Q: What is the target, and where is its site?

A: It is a ribbon-helix-helix domain protein from Bacteroidaceae, the antitoxin component of a toxin-antitoxin system. The site spans helices, strands and loops.

Q: Here is the target: MAKIIEYKTLKKRIVRAISKGNHSTKYIIEAVECELQYRDFCRAIAELQCEGIVSYSDELEGYYLTK

And the starting antibody Fv: VH: QVQLQESGPGLVEPSGTLSLTCAVSGGSISQLLIWTWVRQTPGTGLEWIGEIHPLGRTNYNPSLKSRVTISVDKSKNQFSLKLSSVIAADTAAYYCARRLNLDIGFDYWGQGTLVTVSS VL: DIQMTQSPSSLSASVGDRVSITCRASQNINNYLNWYQQKPGKAPKLLINAASNLASGVPSRVSGSGSGTDFTLTISSLQSEDFATYYCQQANGNVLTFGQGTKVEIK

The two are predicted to dock like this:
Amino acid sequence: MAKIIEYKTLKKRIVRAISKGNHSTKYIIEAVECELQYRDFCRAIAELQCEGIVSYSDELEGYYLTK
Amino acid sequence: QVQLQESGPGLVEPSGTLSLTCAVSGGSISQLLIWTWVRQTPGTGLEWIGEIHPLGRTNYNPSLKSRVTISVDKSKNQFSLKLSSVIAADTAAYYCARRLNLDIGFDYWGQGTLVTVSS
Amino acid sequence: DIQMTQSPSSLSASVGDRVSITCRASQNINNYLNWYQQKPGKAPKLLINAASNLASGVPSRVSGSGSGTDFTLTISSLQSEDFATYYCQQANGNVLTFGQGTKVEIK
């Protein structure tokens, strides 16, 4: 299961993980199983923020779906 | 609300070590965010010094890399900068800052602290 | 390293003026370009993420545009609190770099 996730699929999995209540970076990475793709994760979640899909909350200490 | 505050000596002798601490309140240094040092000089403007990433990895400006150490003290909710072998050109205002990840800007900054390297 | 070049280095303007500041990257940075405002004696304040996304609390008269290598910050109707120095900063590379700044002064 140490498989590199294709970038488009990675973005979809991040959104799904957040929708299931995984809010912290640690929990999202664990749920998506992208520990080996941290740079791709950073790019993907930044793009999701730029697209208005995801936001960060200091109170929640993590990401949430904006829409 | 997250707040960052720099502290440390404002005067350092040439060839000495510049040592600063950034205290974080209203948030946790243990979050997987990026904690950064930036400096500003009249001659060079804003210059990124380096940062510490989630899980403890550091990334430093190549122009300073041999002289820079950034570290975290989780028990004090602080991170620090050490810059060794300082010269007059290291005189600057030093800021600590935070960013959410590699591709996002600095959303919180400290107020800055002036460090003077004088002979 | 990715070099960031701002134009102009300074400008003079009056309240109510429309001003634009440009930033050029030495290579493609997609839309990973941030803008900051800095007033004397203060830390920079994040205005814009990702070329065009306003940070929290930034008035709507501030806007950003561009992608690739050419970016613009625009203030549509300058207010007295907008007299400051503005910096762009790329977030696409492993080494973060800032533009040299553009000082917006009262005419």

How should I read the results?

A: All structures and binding changes are computed predictions, not observations. Numbering is sequential along each chain, and binder residues are marked heavy or light. The starting design is the first baseline; it has no reliable pose, so its contacts are unknown.

Q: What do heavy L33N in CDR-H1 and heavy I104N in CDR-H3 together mean for binding?

A: Reduced binding is predicted, so both edits are dropped.

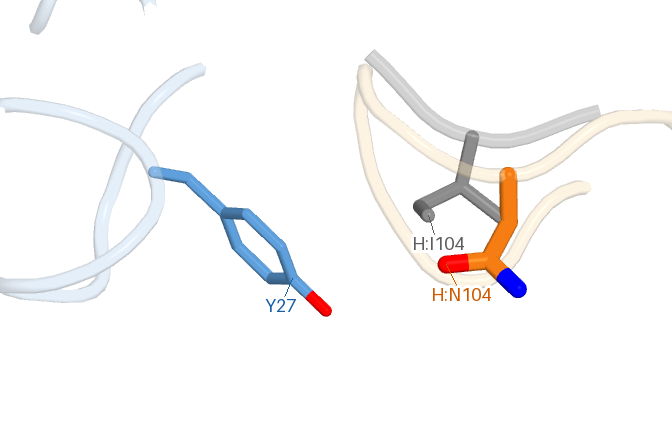
Heavy I104N near target Tyr27, with the old binder overlaid on the new pose, the old side chain gray, the new orange and the target blue. These views use one predicted model apiece and draw its polar contacts as dashes; the text counts only contacts that most of the models share.

Q: How does a candidate with heavy L32Y in CDR-H1 and heavy L100F in CDR-H3 compare?

A: It probably underperforms the baseline, though neither aromatic can be blamed individually.

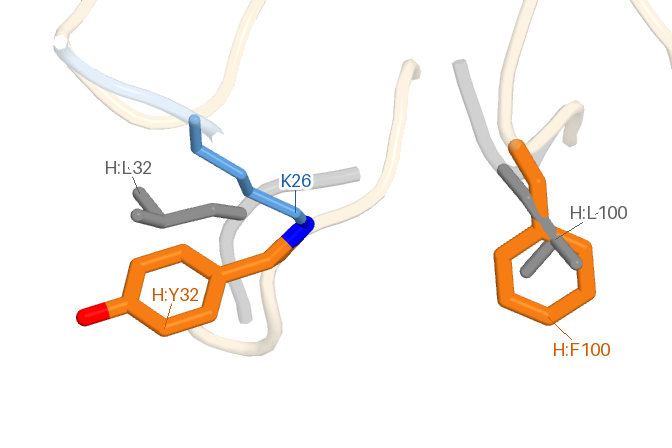
Heavy L32Y and L100F near target Lys26, with the old binder overlaid on the new pose.

Q: Would heavy L33N alone help or hurt?

A: It is predicted to hurt in this background. Without a settled pose, the cause is unclear.

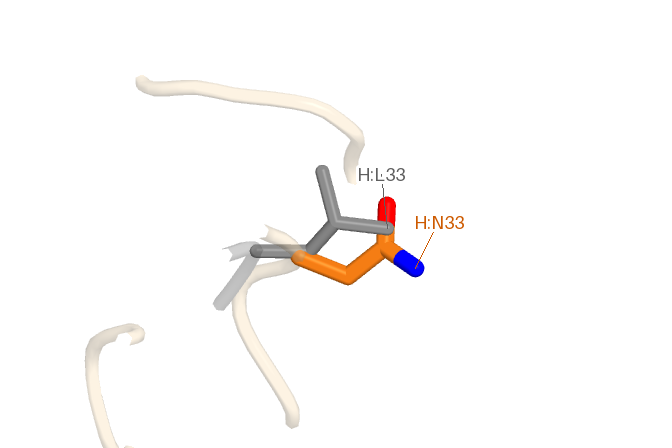
Heavy L33N, with the old binder overlaid on the new pose and no target residue nearby.

Q: With only heavy Q31G in CDR-H1 and light N53T in CDR-L2, would binding remain the same?

A: Yes, it is expected to stay about the same. Neither edit is kept.

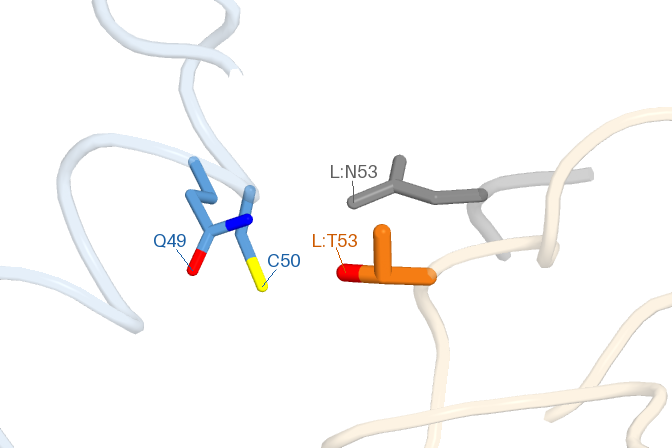
Light N53T with target Gln49 and Cys50.

Q: Would a candidate with heavy L102E in CDR-H3 beat the baseline?

A: Probably not; it is predicted to fall short. A charge replaces a hydrophobic side chain, but no dependable contacts explain the loss.

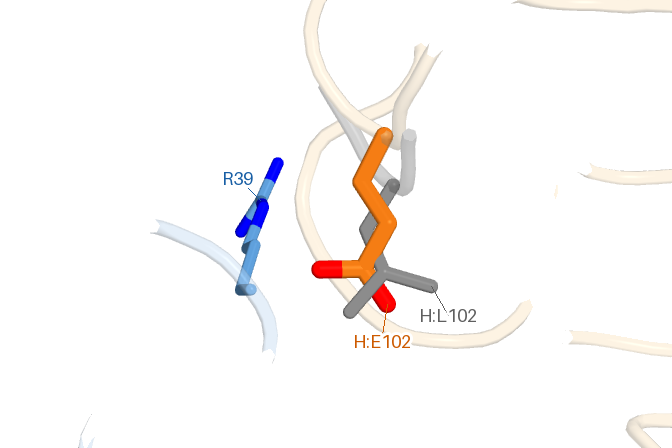
Heavy L102E near target Arg39, with the old binder overlaid on the new pose.

Q: After heavy L33Y, plus heavy P54V in CDR-H2, does the antibody bind more or less avidly?

A: Less avidly, the prediction suggests. The added aromatic and the lost proline cannot be judged separately.

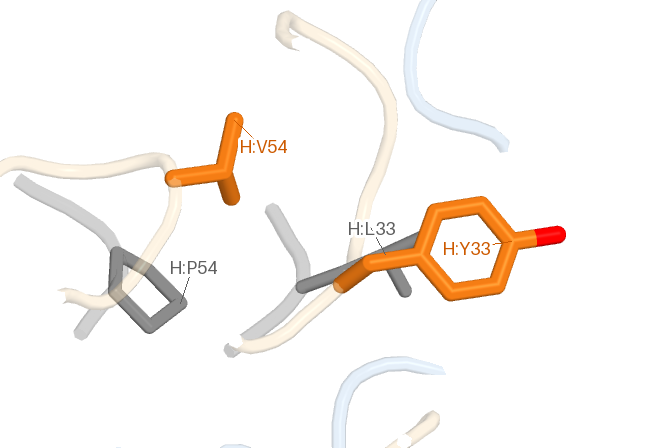
Heavy L33Y and P54V, with the old binder overlaid on the new pose and no target residue nearby.

Q: What follows from heavy Q31G by itself?

A: Essentially unaltered predicted binding. That side chain seems dispensable at this stage, and the baseline stays.

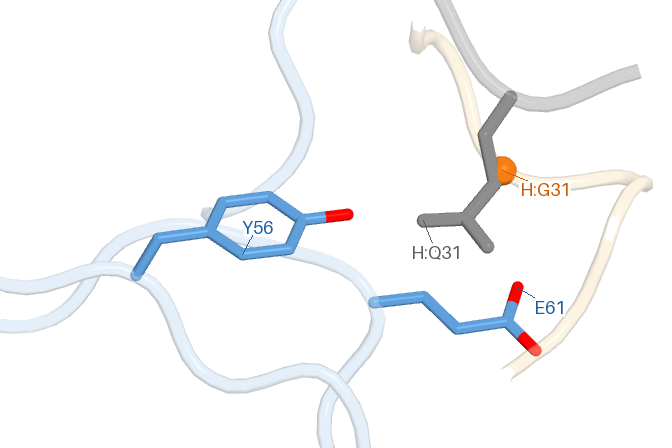
Heavy Q31G with target Tyr56 and Glu61.

Q: How does heavy L102I measure up?

A: It probably matches the baseline, which remains the starting design. Since glutamate fares worse, this position may prefer a hydrophobic residue.

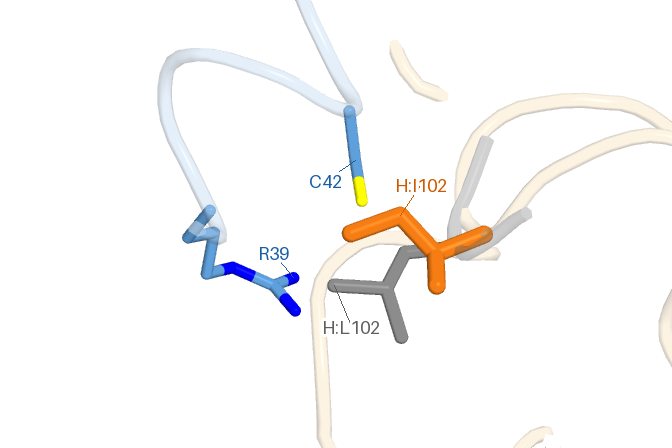
Heavy L102I with target Arg39 and Cys42.

Q: Would heavy H53N in CDR-H2 help or hurt?

A: Help, according to the prediction, and this candidate becomes the baseline. A credible pose emerges, with heavy Asn53 resting against target Tyr38. The smaller amide may fit beside that helical tyrosine more easily than the histidine ring.

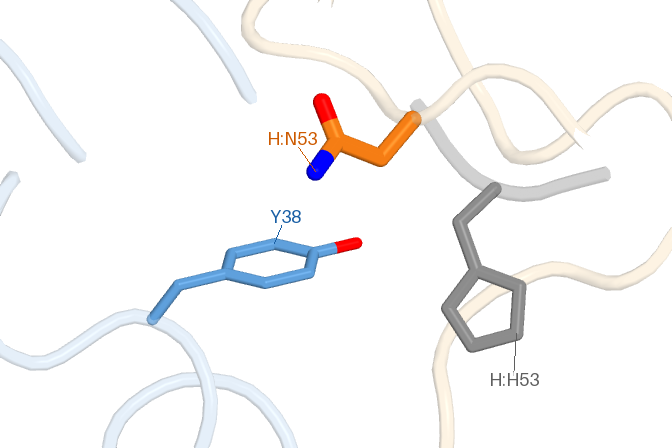
Heavy H53N with target Tyr38.

Q: Heavy Leu32 has no consistent target contact in that pose. With heavy L32S as the only difference, would binding remain the same?

A: No, it is predicted to increase greatly, and the edit is kept. Heavy Ser32 hydrogen-bonds through its backbone to target Thr25, bonds to the backbones of target Thr25 and Glu61, and lies against target Tyr56.

Nearby, heavy Gln31 gains backbone-to-backbone hydrogen bonds with target Thr25 and Lys26. Heavy Leu100 meets target Tyr63, while heavy Leu55 leaves target Tyr38. A small hydroxyl-bearing residue probably lets CDR-H1 settle close enough to pair with the target's main chain.

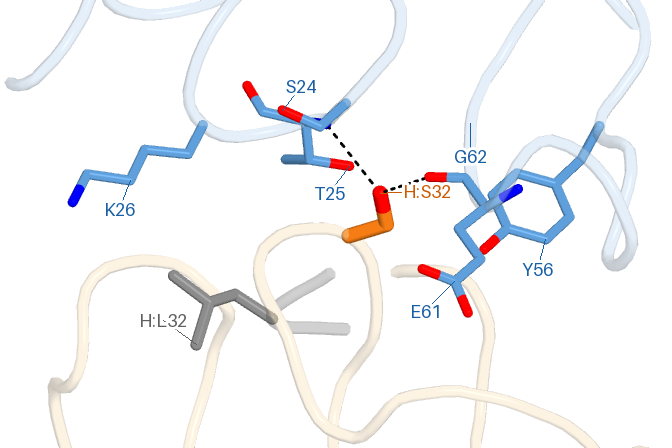
Heavy L32S with target Thr25, Lys26, Tyr56 and Glu61.

Q: Heavy Leu33 now touches target Tyr56, and light Tyr32 in CDR-L1 leans on target Arg43. Would heavy L33N with light Y32W beat the baseline?

A: Most likely, yes; predicted binding improves, and both edits carry forward. Heavy Asn33 hydrogen-bonds to target Tyr56, and light Trp32 covers target Arg43, Ala46 and Glu47. Heavy Tyr108 gains a hydrogen bond to target Asp58. However, heavy Lys74 approaches the like-charged target Lys26, and heavy Gln31 and Leu100 lose their packing against target Lys26 and Tyr63, respectively.

The broader ring may suit the helix surface. Heavy L33N alone sets the starting design back, so either this pose gives it a partner or the tryptophan outweighs its cost.

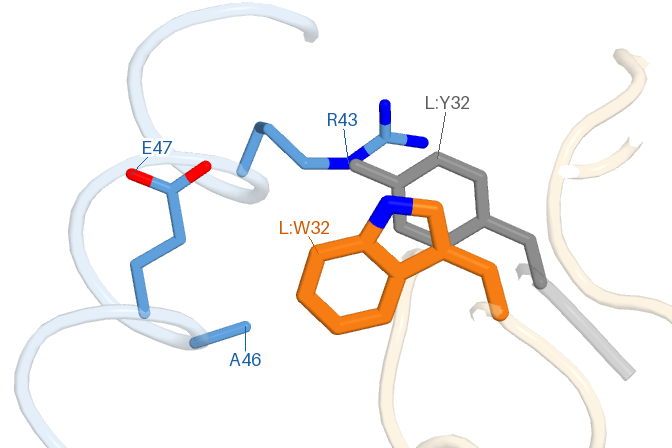
Light Y32W with target Arg43, Ala46 and Glu47.

Q: Light Ala91 in CDR-L3 only grazes target Arg39 and Arg43. What is the consequence of light A91S?

A: Little change in modelled binding, so it is dropped. Serine brushes the same arginines, probably too lightly for its hydroxyl to matter.

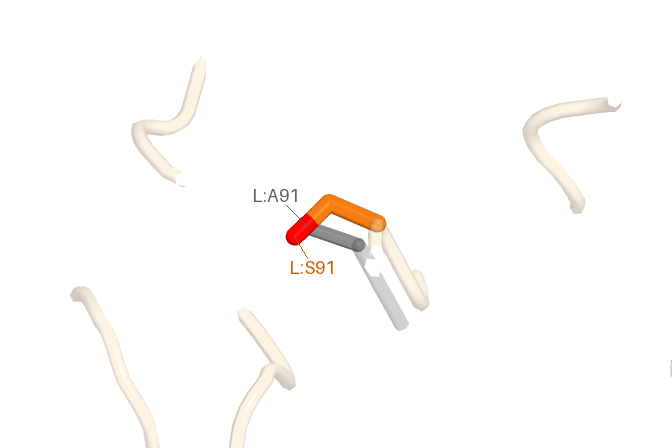
Light A91S, with no target residue close enough to draw.

Q: Light Gly93, also in CDR-L3, makes no lasting target contact. How does light G93S compare?

A: It probably ties with the baseline and is not kept. Serine finds no steady partner either, and light Asn92 loses a hydrogen bond to target Arg43 at no apparent cost.

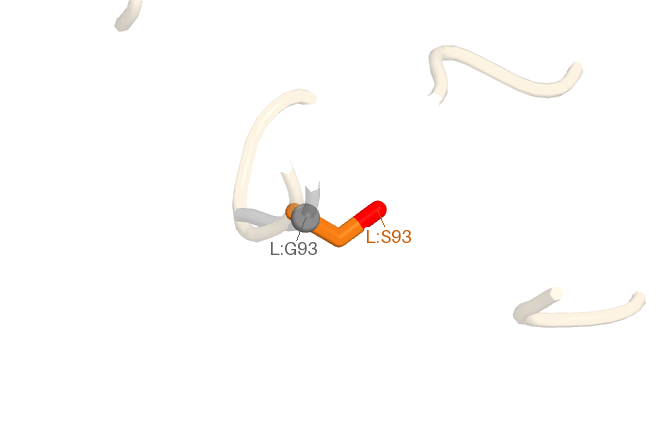
Light G93S, with no target residue close enough to draw.

Q: Heavy Leu100 sits against target Tyr56, and heavy Leu102 against target Tyr38, Arg39 and Cys42. Would heavy L100T with L102V help or hurt?

A: The pair is predicted to hurt, so the leucines stay. Heavy Thr100 still touches target Tyr56 and adds a backbone hydrogen bond to target Tyr63. Heavy Val102 keeps target Arg39 and Cys42 but loses Tyr38. Heavy Asn101 gains a hydrogen bond to the target's Cys42 backbone, while heavy Asp103 loses one to its Arg43 backbone.

The shorter side chains may sacrifice packing that the new bonds cannot repay, though neither edit is isolated.

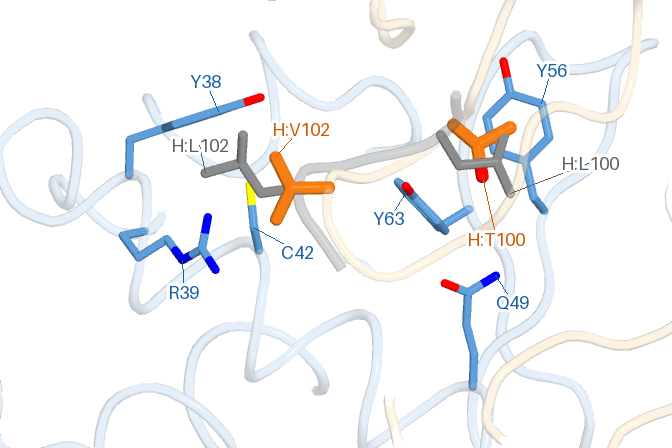
Heavy L100T and L102V with target Tyr38, Arg39, Cys42, Tyr56 and Tyr63.

Q: In CDR-H3, heavy Asp103 forms salt bridges with target Arg39 and Arg43, bonds to the latter's backbone, and touches target Arg43 and Ala46. Heavy Ile104 skims target Ala46 and Gln49. After heavy D103F and I104S, is binding more or less avid?

A: More avid, by the prediction, and both edits are kept. Heavy Phe103 lies across target Arg39, Cys42 and Arg43, while heavy Ser104 has no stable contact. Heavy Asn101 gains a hydrogen bond to the target's Cys42 backbone. Target Arg43 loses its packing with light Trp32 and its hydrogen bond with light Asn92.

Arginines offer long hydrocarbon stems as well as charge, so a ring may gain more than exposed salt bridges provide. Removing a scarcely engaged isoleucine could also contribute.

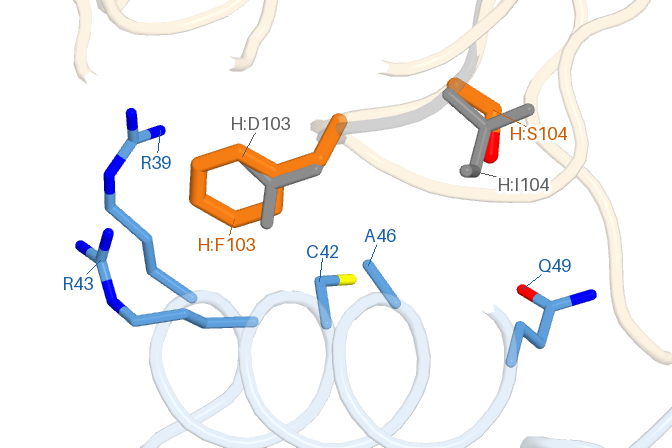
Heavy D103F and I104S with target Arg39, Cys42, Arg43, Ala46 and Gln49.

Q: Which candidate is best overall?

A: That one, carrying heavy L32S, L33N, H53N, D103F and I104S with light Y32W. It has a confidently modelled interface and is predicted to bind far better than the start.

Its sequence is: VH: QVQLQESGPGLVEPSGTLSLTCAVSGGSISQSNIWTWVRQTPGTGLEWIGEINPLGRTNYNPSLKSRVTISVDKSKNQFSLKLSSVIAADTAAYYCARRLNLFSGFDYWGQGTLVTVSS VL: DIQMTQSPSSLSASVGDRVSITCRASQNINNWLNWYQQKPGKAPKLLINAASNLASGVPSRVSGSGSGTDFTLTISSLQSEDFATYYCQQANGNVLTFGQGTKVEIK

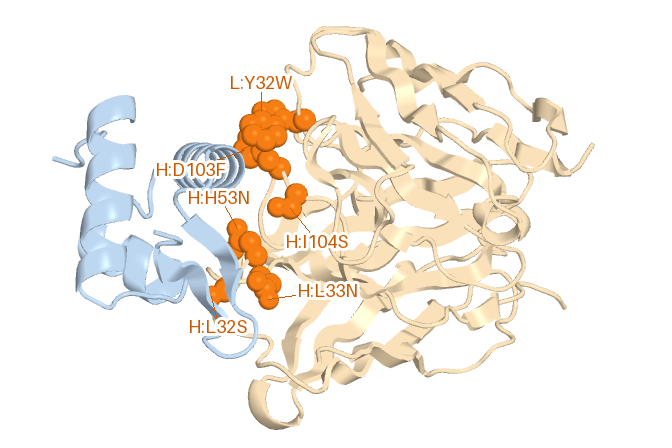
The final complex, with the target pale blue, the binder pale orange and side chains differing from the start as orange spheres.

Q: What does this target want from a binder?

A: The predictions most clearly favor small polar residues at heavy 32 and 53: serine bonding with target Thr25 and Glu61, and asparagine against target Tyr38.

Along the target helix from Tyr38 to Glu47, they favor substantial hydrophobic or aromatic side chains: heavy Leu102, heavy Phe103 and light Trp32, although both aromatics arrive in paired edits. Heavy Asn33 and Leu100 engage target Tyr56, while target Asp58 takes a salt bridge from heavy Arg98 and a hydrogen bond from heavy Tyr108.

They disfavor shortening heavy 100 and 102 together and, in the starting background, glutamate at heavy 102, paired aromatics at heavy 32 and 100, and heavy L33Y with P54V. Serines at the CDR-L3 fringe appear to add nothing, and the target's Arg39 and Arg43 do not seem to require an acidic partner.